Client: What is the target?

Consultant: It is a DUF4258 domain-containing protein from Planctomycetota, possibly just one domain of it. The binder is an antibody Fv.

Client: Here is the target sequence: MPWYEFVWNDEIVNHLAEHGVTQDEFEDVLTNGDPDMAAQSRSSDRLIQFGETAEGRRLACVYEMIDDITVLPTTAYDID

And the starting design: VH: EVQLQQSGAELVKPGASVKLSCTASGFTSTLKSIHWVKQRPEKGLEWIGRIYLKNGRTKYDPKFQDKATITADTSSNTAYLQLSSLTSEDTAVYYCAGDRDGYLEYWGQGTTLTVSS VL: DIQMTQSPASLSASVGETVTITCRASGNIYGVLAWYQQKQGKSPQLLVYNAKKLEDGVPSRFSGSGSGTQYSLKINSLQPEDFGSYYCQHYLTAPFTFGGGTKLEIK

The two are predicted to dock like this:
């Protein structure tokens, strides 16, 4: 299980809320995920972790790594 | 609501060590970290470091790394700041502060440390 | 490590005036910046978090703004209880450094 420190700003919190995604859901997907399985964008520093919340909701969580443990979330959306 | 209560004022001699405490009460399950902040007389705030209460991980400002040790006892909801090899430069008020999301929402009342020969 | 440069270091103003305090970060902090007020002899108190959000109970005459490396705290129509010291702080990555502070005094 990776150890992450998440950086949440208002813009991202509000953006996730527009998609009905909470901070806890986002953090759970990344914390329970395998970082070696994260997809990487060819044109940016963005990473995508796919996962499932405790309620069975399937999400794609998009983020950047600021350093080796610090996560800057960018967006999330349902994947079904 | 979280309240932070700090230990009482300390008067110590140079070269000694001291251990300051900060006890959390109230809705402490929302509390993520305890931070320690130094304020010398007529000076600004200096961030010393923090401890995550869930797992005991610490981070320090490099300038305090050889001076300060932060620990916690989760059974008593208490964080500690140990300062070693005290000099007159360590005379200050020390605050503990708590966060949920990185910003310091809860502040203790401060503990005055005086280092005097 | 990110350093915070706060200005002015001191400021004199009259009740009813509007003042602005600024902080510059040495690198992008993505809006994760807080403002604190410290009255003489008291602990600091959170005013603003995430650059623009007011803590509960903070009067609406306080407002935060900024993005990237440049941030400001504005106090409209100063009241007697607003005099004291103000500090910014980032919380992107450790060390979570404070600005040098601004002492706001009554003119």
């Amino acid at each position: 299980m990776p150890w992450y420190e998440f950086v949440w700003n208002d813009e991202i919190v509000n953006h996730l809320a527009e998609h009905g995604v909470t901070q806890d859901e986002f953090e759970d997907v990344l914390t329970n995920g395998d970082p070696d399985m994260a997809a990487q964008s060819r044109s940016s520093d963005r990473l995508i972790q796919f996962g499932e919340t405790a309620e069975g909701r399937r999400l794609a969580c998009v983020y950047e790594m600021i350093d080796d443990i610090t996560v800057l979330p960018t967006t999330a959306y349902d994947i079904d | 609501e979280v309240q932070l209560q700090q230990s009482g004022a300390e008067l110590v001699k140079p070269g000694a060590s001291v251990k300051l405490s900060c006890t959390a009460s109230g809705f402490t399950s929302t509390l993520k970290s305890i931070h320690w902040v130094k304020q010398r007389p007529e000076k600004g705030l200096e961030w010393i470091g923090r401890i995550y209460l869930k797992n005991g991980r610490t981070k320090y400002d490099p300038k305090f790394q050889d001076k300060a040790t932060i620990t916690a006892d989760t059974s008593s909801n208490t964080a500690y700041l140990q300062l070693s090899s005290l000099t007159s430069e360590d005379t200050a008020v020390y605050y503990c502060a708590g966060d949920r999301d990185g910003y310091l929402e809860y502040w203790g009342q401060g503990t005055t440390l005086t280092v005097s020969s | 490590d990110i350093q915070m440069t706060q200005s002015p270091a001191s400021l004199s103003a009259s009740v009813g005036e509007t003042v602005t305090i600024t902080c510059r970060a040495s690198g992008n902090i993505y809006g994760v910046l807080a403002w604190y007020q410290q009255k003489q002899g008291k602990s600091p108190q959170l005013l603003v978090y995430n650059a623009k959000k007011l803590e509960d109970g903070v009067p609406s005459r306080f407002s935060g703004s900024g993005s990237g490396t440049q941030y400001s705290l504005k106090i409209n129509s100063l009241q007697p209880e607003d005099f004291g010291s103000y500090y910014c702080q980032h919380y992107l990555t450790a060390p979570f450094t404070f600005g040098g502070g601004t002492k706001l005094e009554i003119k």

Where is the site?

Consultant: It spans two stretches of the target. One has E5 and V7 on a strand, W3, W8 and N9 in loops, and D10 in a helix. The other has strand residues I66, D67, T70 and L72 around a loop holding D68 and I69. Numbering is sequential along each chain, not by an antibody scheme. Every structure and change in binding here is computed, not measured.

Client: Does the heavy-chain Y52W mutant retain, exceed or fall short of the starting design's binding?

Consultant: It is predicted to exceed it by far, and becomes the running best. The starting design has no reliable pose, whereas W52, in CDR-H2, lies against the target's W3, E5 and I69 and hydrogen-bonds to E5. The indole probably suits this spot by offering both a broad nonpolar face and a donor for the acid.

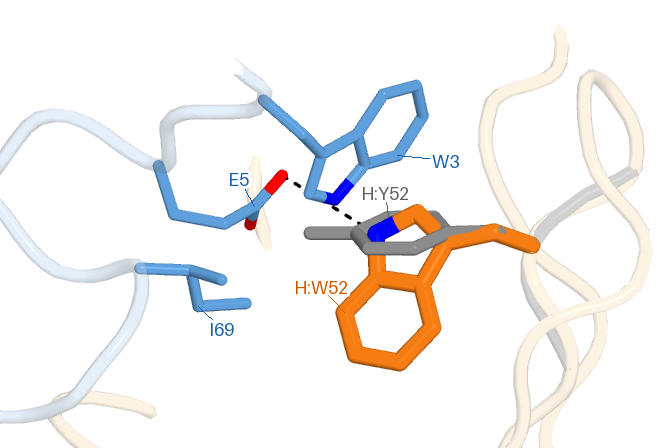
Heavy-chain Y52W near W3, E5 and I69, with the old binder overlaid on the new pose, the old side chain gray, the new one orange and target residues blue. In every panel, a dashed line is a polar contact in that particular model; the description keeps to bonds found in a majority of the models.

Client: How do you rate light-chain L92R?

Consultant: Most likely very harmful to predicted binding. L92, in CDR-L3, rests on the target's V7 and I66, and with arginine the model finds no convincing pose. A long, charged side chain presumably fits that hydrophobic patch badly.

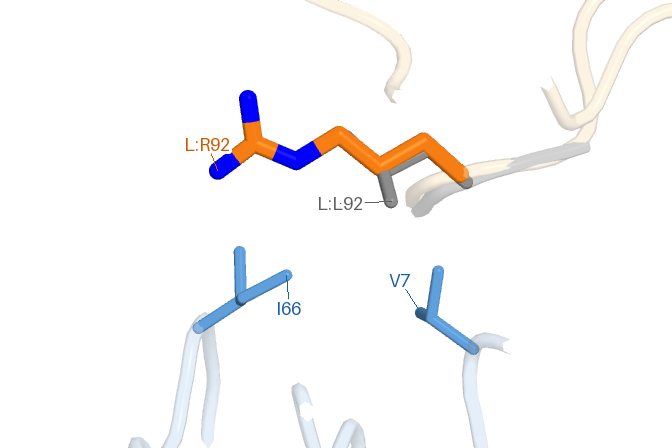
Light-chain L92R, overlaid on the earlier pose, beside the target's V7 and I66.

Client: My colleague thinks the light-chain K53Y mutant binds more poorly than the running best. Is that true?

Consultant: No, predicted binding is comparable, so K53 stays. This CDR-L2 lysine forms a salt bridge with the target's D10. Tyrosine instead hydrogen-bonds to D10 and leans on it, while light-chain K52 takes up a salt bridge there, which may compensate.

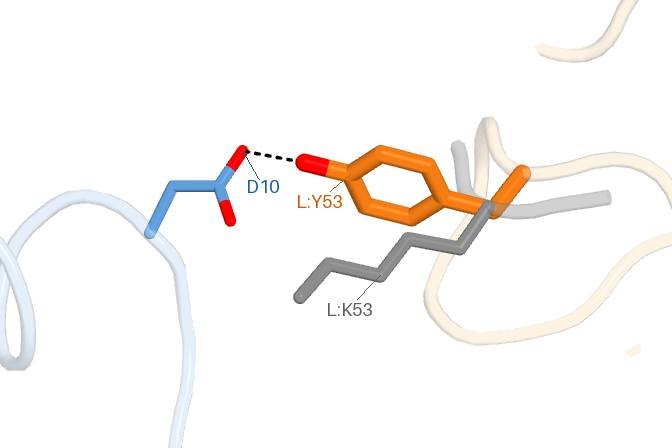
Light-chain K53Y beside the target's D10.

Client: How does light-chain T93A compare with the running best?

Consultant: It exceeds it in predicted binding, and the edit is carried forward. T93, in CDR-L3, packs against the target's I66 and T70, while alanine only grazes I66, D67 and T70. Lighter contact does not itself explain a gain, though a smaller residue may let the loop settle more comfortably.

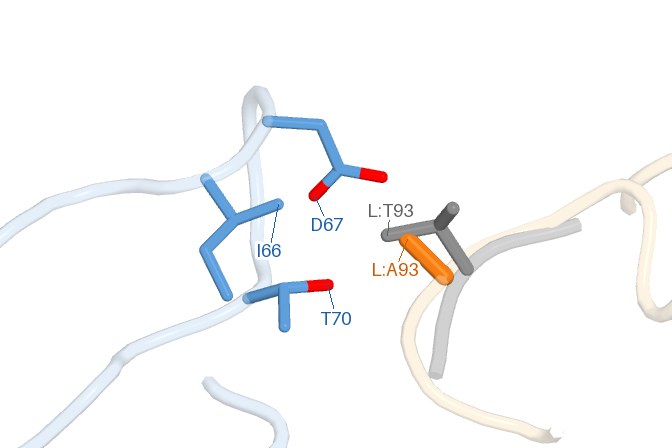
Light-chain T93A with the target's I66, D67 and T70.

Client: What is your rating of heavy-chain K59Y?

Consultant: Strongly harmful, by the prediction. K59, in CDR-H2, forms a salt bridge with the target's D68, and tyrosine makes no lasting contact. The acidic loop seems to favor a positive partner.

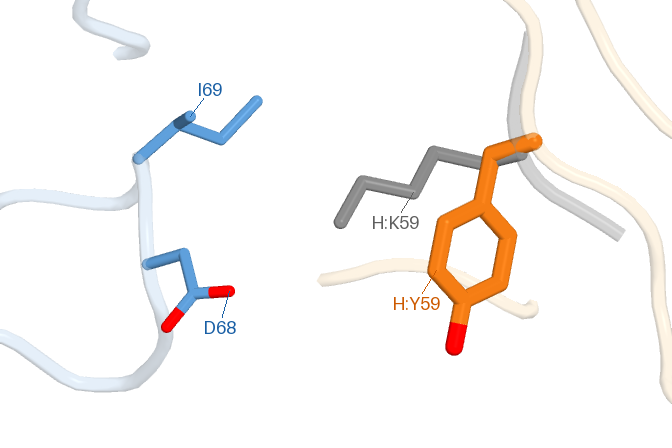
Heavy-chain K59Y near the target's D68 and I69.

Client: Is my colleague right that heavy-chain K59G weakens binding?

Consultant: Yes, it is predicted to be weaker. Glycine also gives up the salt bridge to D68, and new packing of light-chain V32 on the target's V7 does not make up for it. The lost charge pair is the likely shared cause, with tyrosine's bulk perhaps adding to its larger penalty.

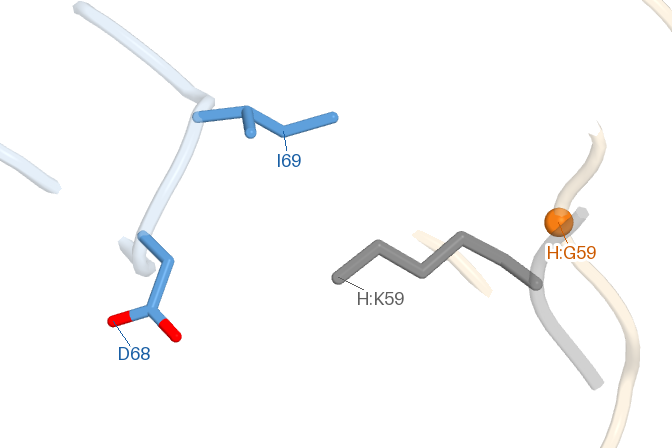
Heavy-chain K59G near the target's D68 and I69.

Client: Does the reversal, heavy-chain W52Y, hold the binding of the running best?

Consultant: It falls short in the prediction. In this background, which includes light-chain A93, tyrosine does have a pose and packs against the target's W3 and E5. But it loses I69 and the hydrogen bond to E5, and heavy-chain K54 newly meeting W3 is apparently not enough in exchange.

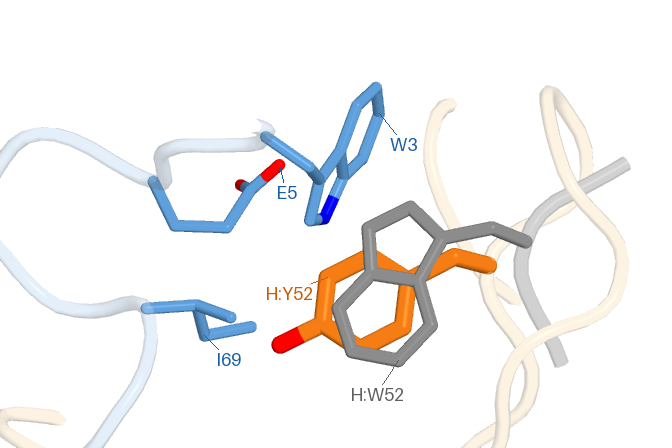
Heavy-chain W52Y with the target's W3, E5 and I69.

Client: How would you rate heavy-chain R50Q?

Consultant: Most likely neutral for predicted binding, and R50 stays. This CDR-H2 arginine has a salt bridge with the target's E5, while glutamine has no stable contact. That bridge looks dispensable, perhaps because E5 has another partner in heavy-chain W52.

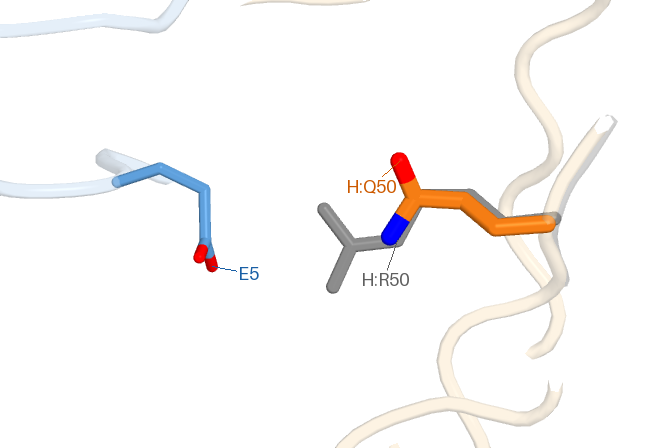
Heavy-chain R50Q beside the target's E5.

Client: My colleague expects poorer binding from heavy-chain W52F. Do you agree?

Consultant: Yes, the prediction is poorer. Phenylalanine still packs against the target's W3, E5 and I69, but cannot donate a hydrogen bond to E5. That suggests the indole NH matters, although the smaller ring may also cost something.

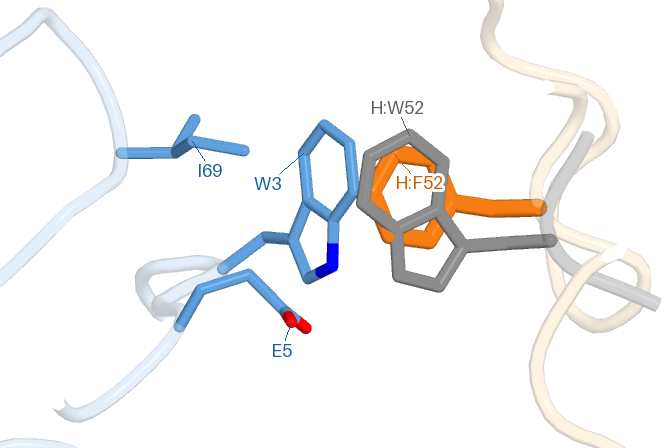
Heavy-chain W52F with the target's W3, E5 and I69.

Client: Where does light-chain N50Y stand against the running best?

Consultant: Far short of it in modelled binding. N50, in CDR-L2, only brushes the target's W8, whereas tyrosine packs against it. Light-chain V32 also gains packing on the target's V7, and light-chain K53 on D10. These added contacts do not explain the loss.

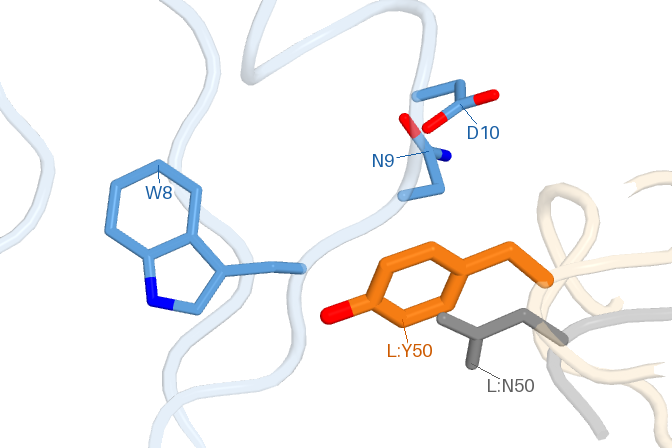
Light-chain N50Y near the target's W8, N9 and D10.

Client: Would you rate light-chain L92Y for me?

Consultant: It is predicted to be very harmful. Leucine's packing on the target's V7 and I66 gives way to no dependable pose. Since an uncharged ring fares like arginine, size and shape probably matter here, beyond charge.

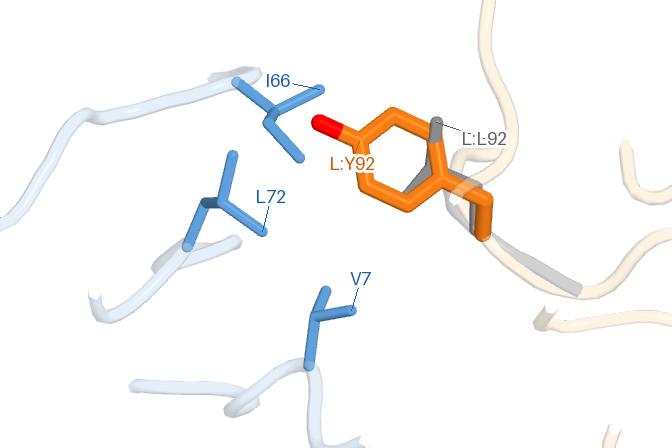
Light-chain L92Y, overlaid on the earlier pose, near the target's V7, I66 and L72.

Client: Is it true, as my colleague thinks, that light-chain V32Q binds more poorly?

Consultant: No, it is predicted to bind more strongly, and becomes the running best. V32, in CDR-L1, hardly reaches the target's V7 and W8. Glutamine packs against V7 and hydrogen-bonds to the backbone of W8. Its extra length plausibly bridges the gap and brings an amide to the target's main chain.

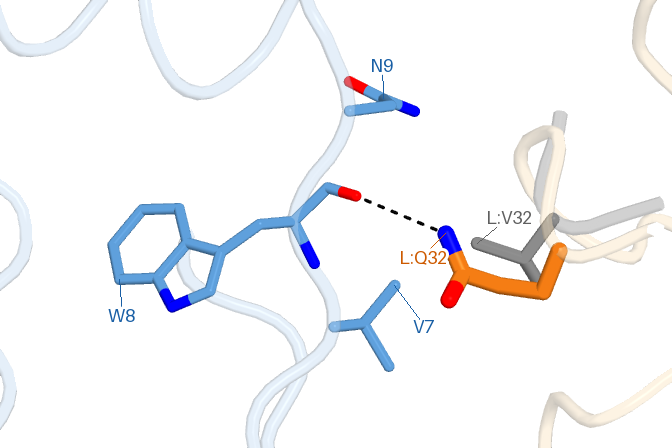
Light-chain V32Q with the target's V7, W8 and N9.

Client: Does heavy-chain W52M retain, exceed or fall short of that binding?

Consultant: It is predicted to fall far short. Methionine keeps only the packing on the target's W3, losing I69 and both kinds of contact with E5. The salt bridge from heavy-chain R50 to E5 goes too. A broad, rigid ring may help organize this corner in a way a flexible chain cannot.

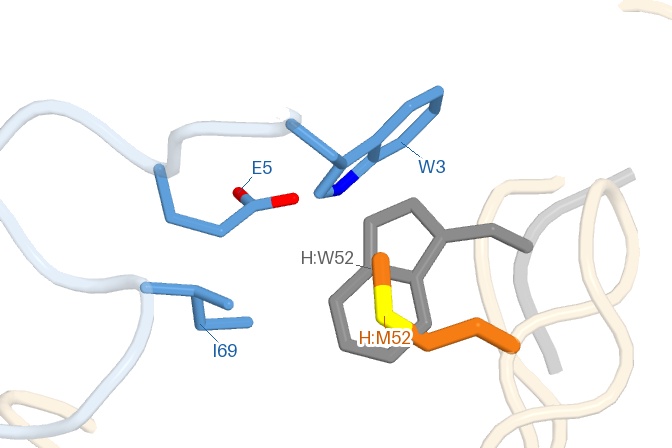
Heavy-chain W52M with the target's W3, E5 and I69.

Client: How do you rate light-chain Q32W?

Consultant: Most likely very harmful, going by the prediction. Glutamine's contacts with the target's V7 and W8 disappear, and the binder adopts a different pose, with tryptophan against the target's M37 and F50. The indole may be too bulky for the original spot.

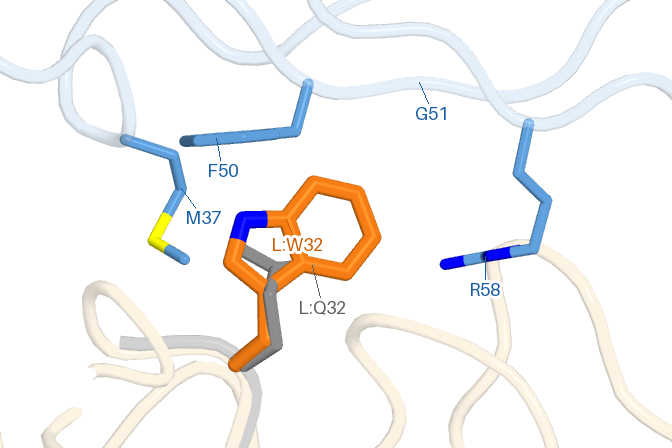
Light-chain Q32W, with the old binder overlaid on the new pose, near the target's M37, F50, G51 and R58.

Client: My colleague suspects light-chain L92V lowers binding. What is your opinion?

Consultant: Your colleague is right: the predicted drop is large. Where leucine packs against the target's V7 and I66, valine only skims V7, I66 and T70. The pose shifts, and light-chain K53 loses its salt bridge with D10. Hydrophobicity alone seems insufficient without leucine's reach.

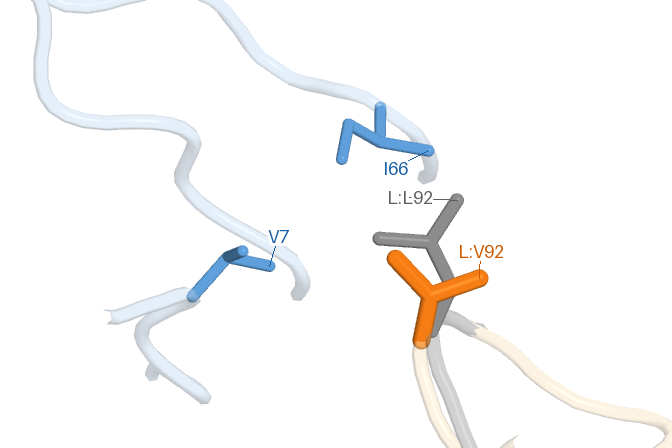
Light-chain L92V beside the target's V7 and I66.

Client: How does heavy-chain N55T measure up to the running best?

Consultant: It falls far short in computed binding. N55, in CDR-H2, makes only glancing contact with the target's W3, yet threonine leaves no trustworthy pose. So small a contact cannot explain this. Possibly the branched residue disturbs the loop carrying heavy-chain W52.

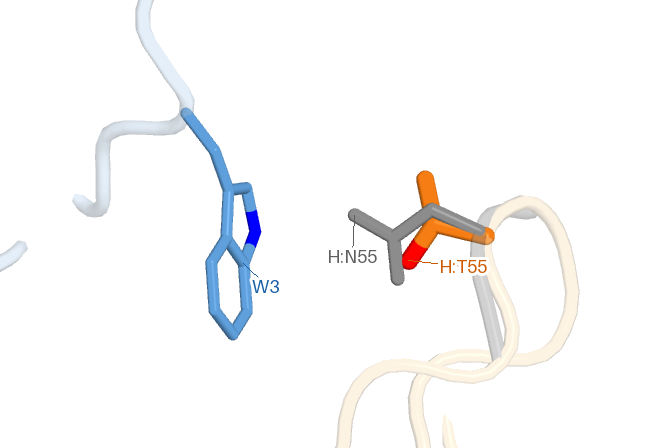
Heavy-chain N55T, overlaid on the earlier pose, beside the target's W3.

Client: What rating does light-chain A93N get?

Consultant: Severely harmful, as predicted binding goes. Alanine sits lightly by the target's I66, D67 and T70, and with asparagine no credible pose emerges. Since threonine also trails alanine, there may be little room here for a larger, polar side chain.

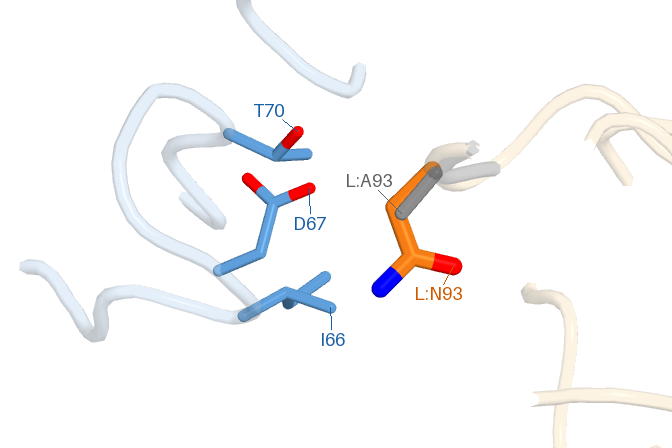
Light-chain A93N, overlaid on the earlier pose, near the target's I66, D67 and T70.

Client: Which design is best overall?

Consultant: The one carrying heavy-chain Y52W with light-chain T93A and V32Q. Its predicted binding is far better than the start's, with moderate confidence in the modelled interface.

Its sequence is: VH: EVQLQQSGAELVKPGASVKLSCTASGFTSTLKSIHWVKQRPEKGLEWIGRIWLKNGRTKYDPKFQDKATITADTSSNTAYLQLSSLTSEDTAVYYCAGDRDGYLEYWGQGTTLTVSS VL: DIQMTQSPASLSASVGETVTITCRASGNIYGQLAWYQQKQGKSPQLLVYNAKKLEDGVPSRFSGSGSGTQYSLKINSLQPEDFGSYYCQHYLAAPFTFGGGTKLEIK

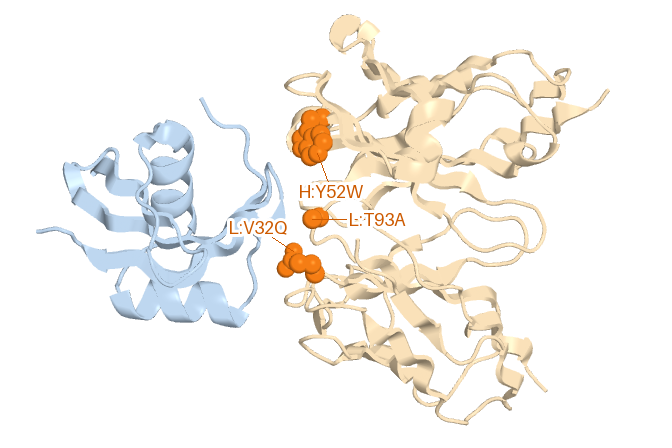
The whole final complex, with the target pale blue, the binder pale orange and side chains that differ from the start as orange spheres.

Client: What does this target want from a binder?

Consultant: On the heavy chain, the predictions favor tryptophan at 52, covering the target's W3 and I69 and hydrogen-bonding to E5, and lysine at 59 for D68. On the light chain, they favor leucine at 92 against V7 and I66, a small alanine at 93, and glutamine at 32 to reach V7 and the W8 backbone.

Heavy-chain R50 and light-chain K53 pair with the target's E5 and D10, but each tolerates the one replacement tried. Other modelled contacts go untested: heavy-chain K32 with E5, heavy-chain R57 with W3, and light-chain Y30 with N9 and L72.

The predictions argue against bulky rings at light-chain 32, 50 and 92, against arginine or valine at light-chain 92, and against enlarging light-chain 93. They also disfavor replacing heavy-chain W52 or K59, or putting threonine at heavy-chain 55. Fit appears to count for more than added contact.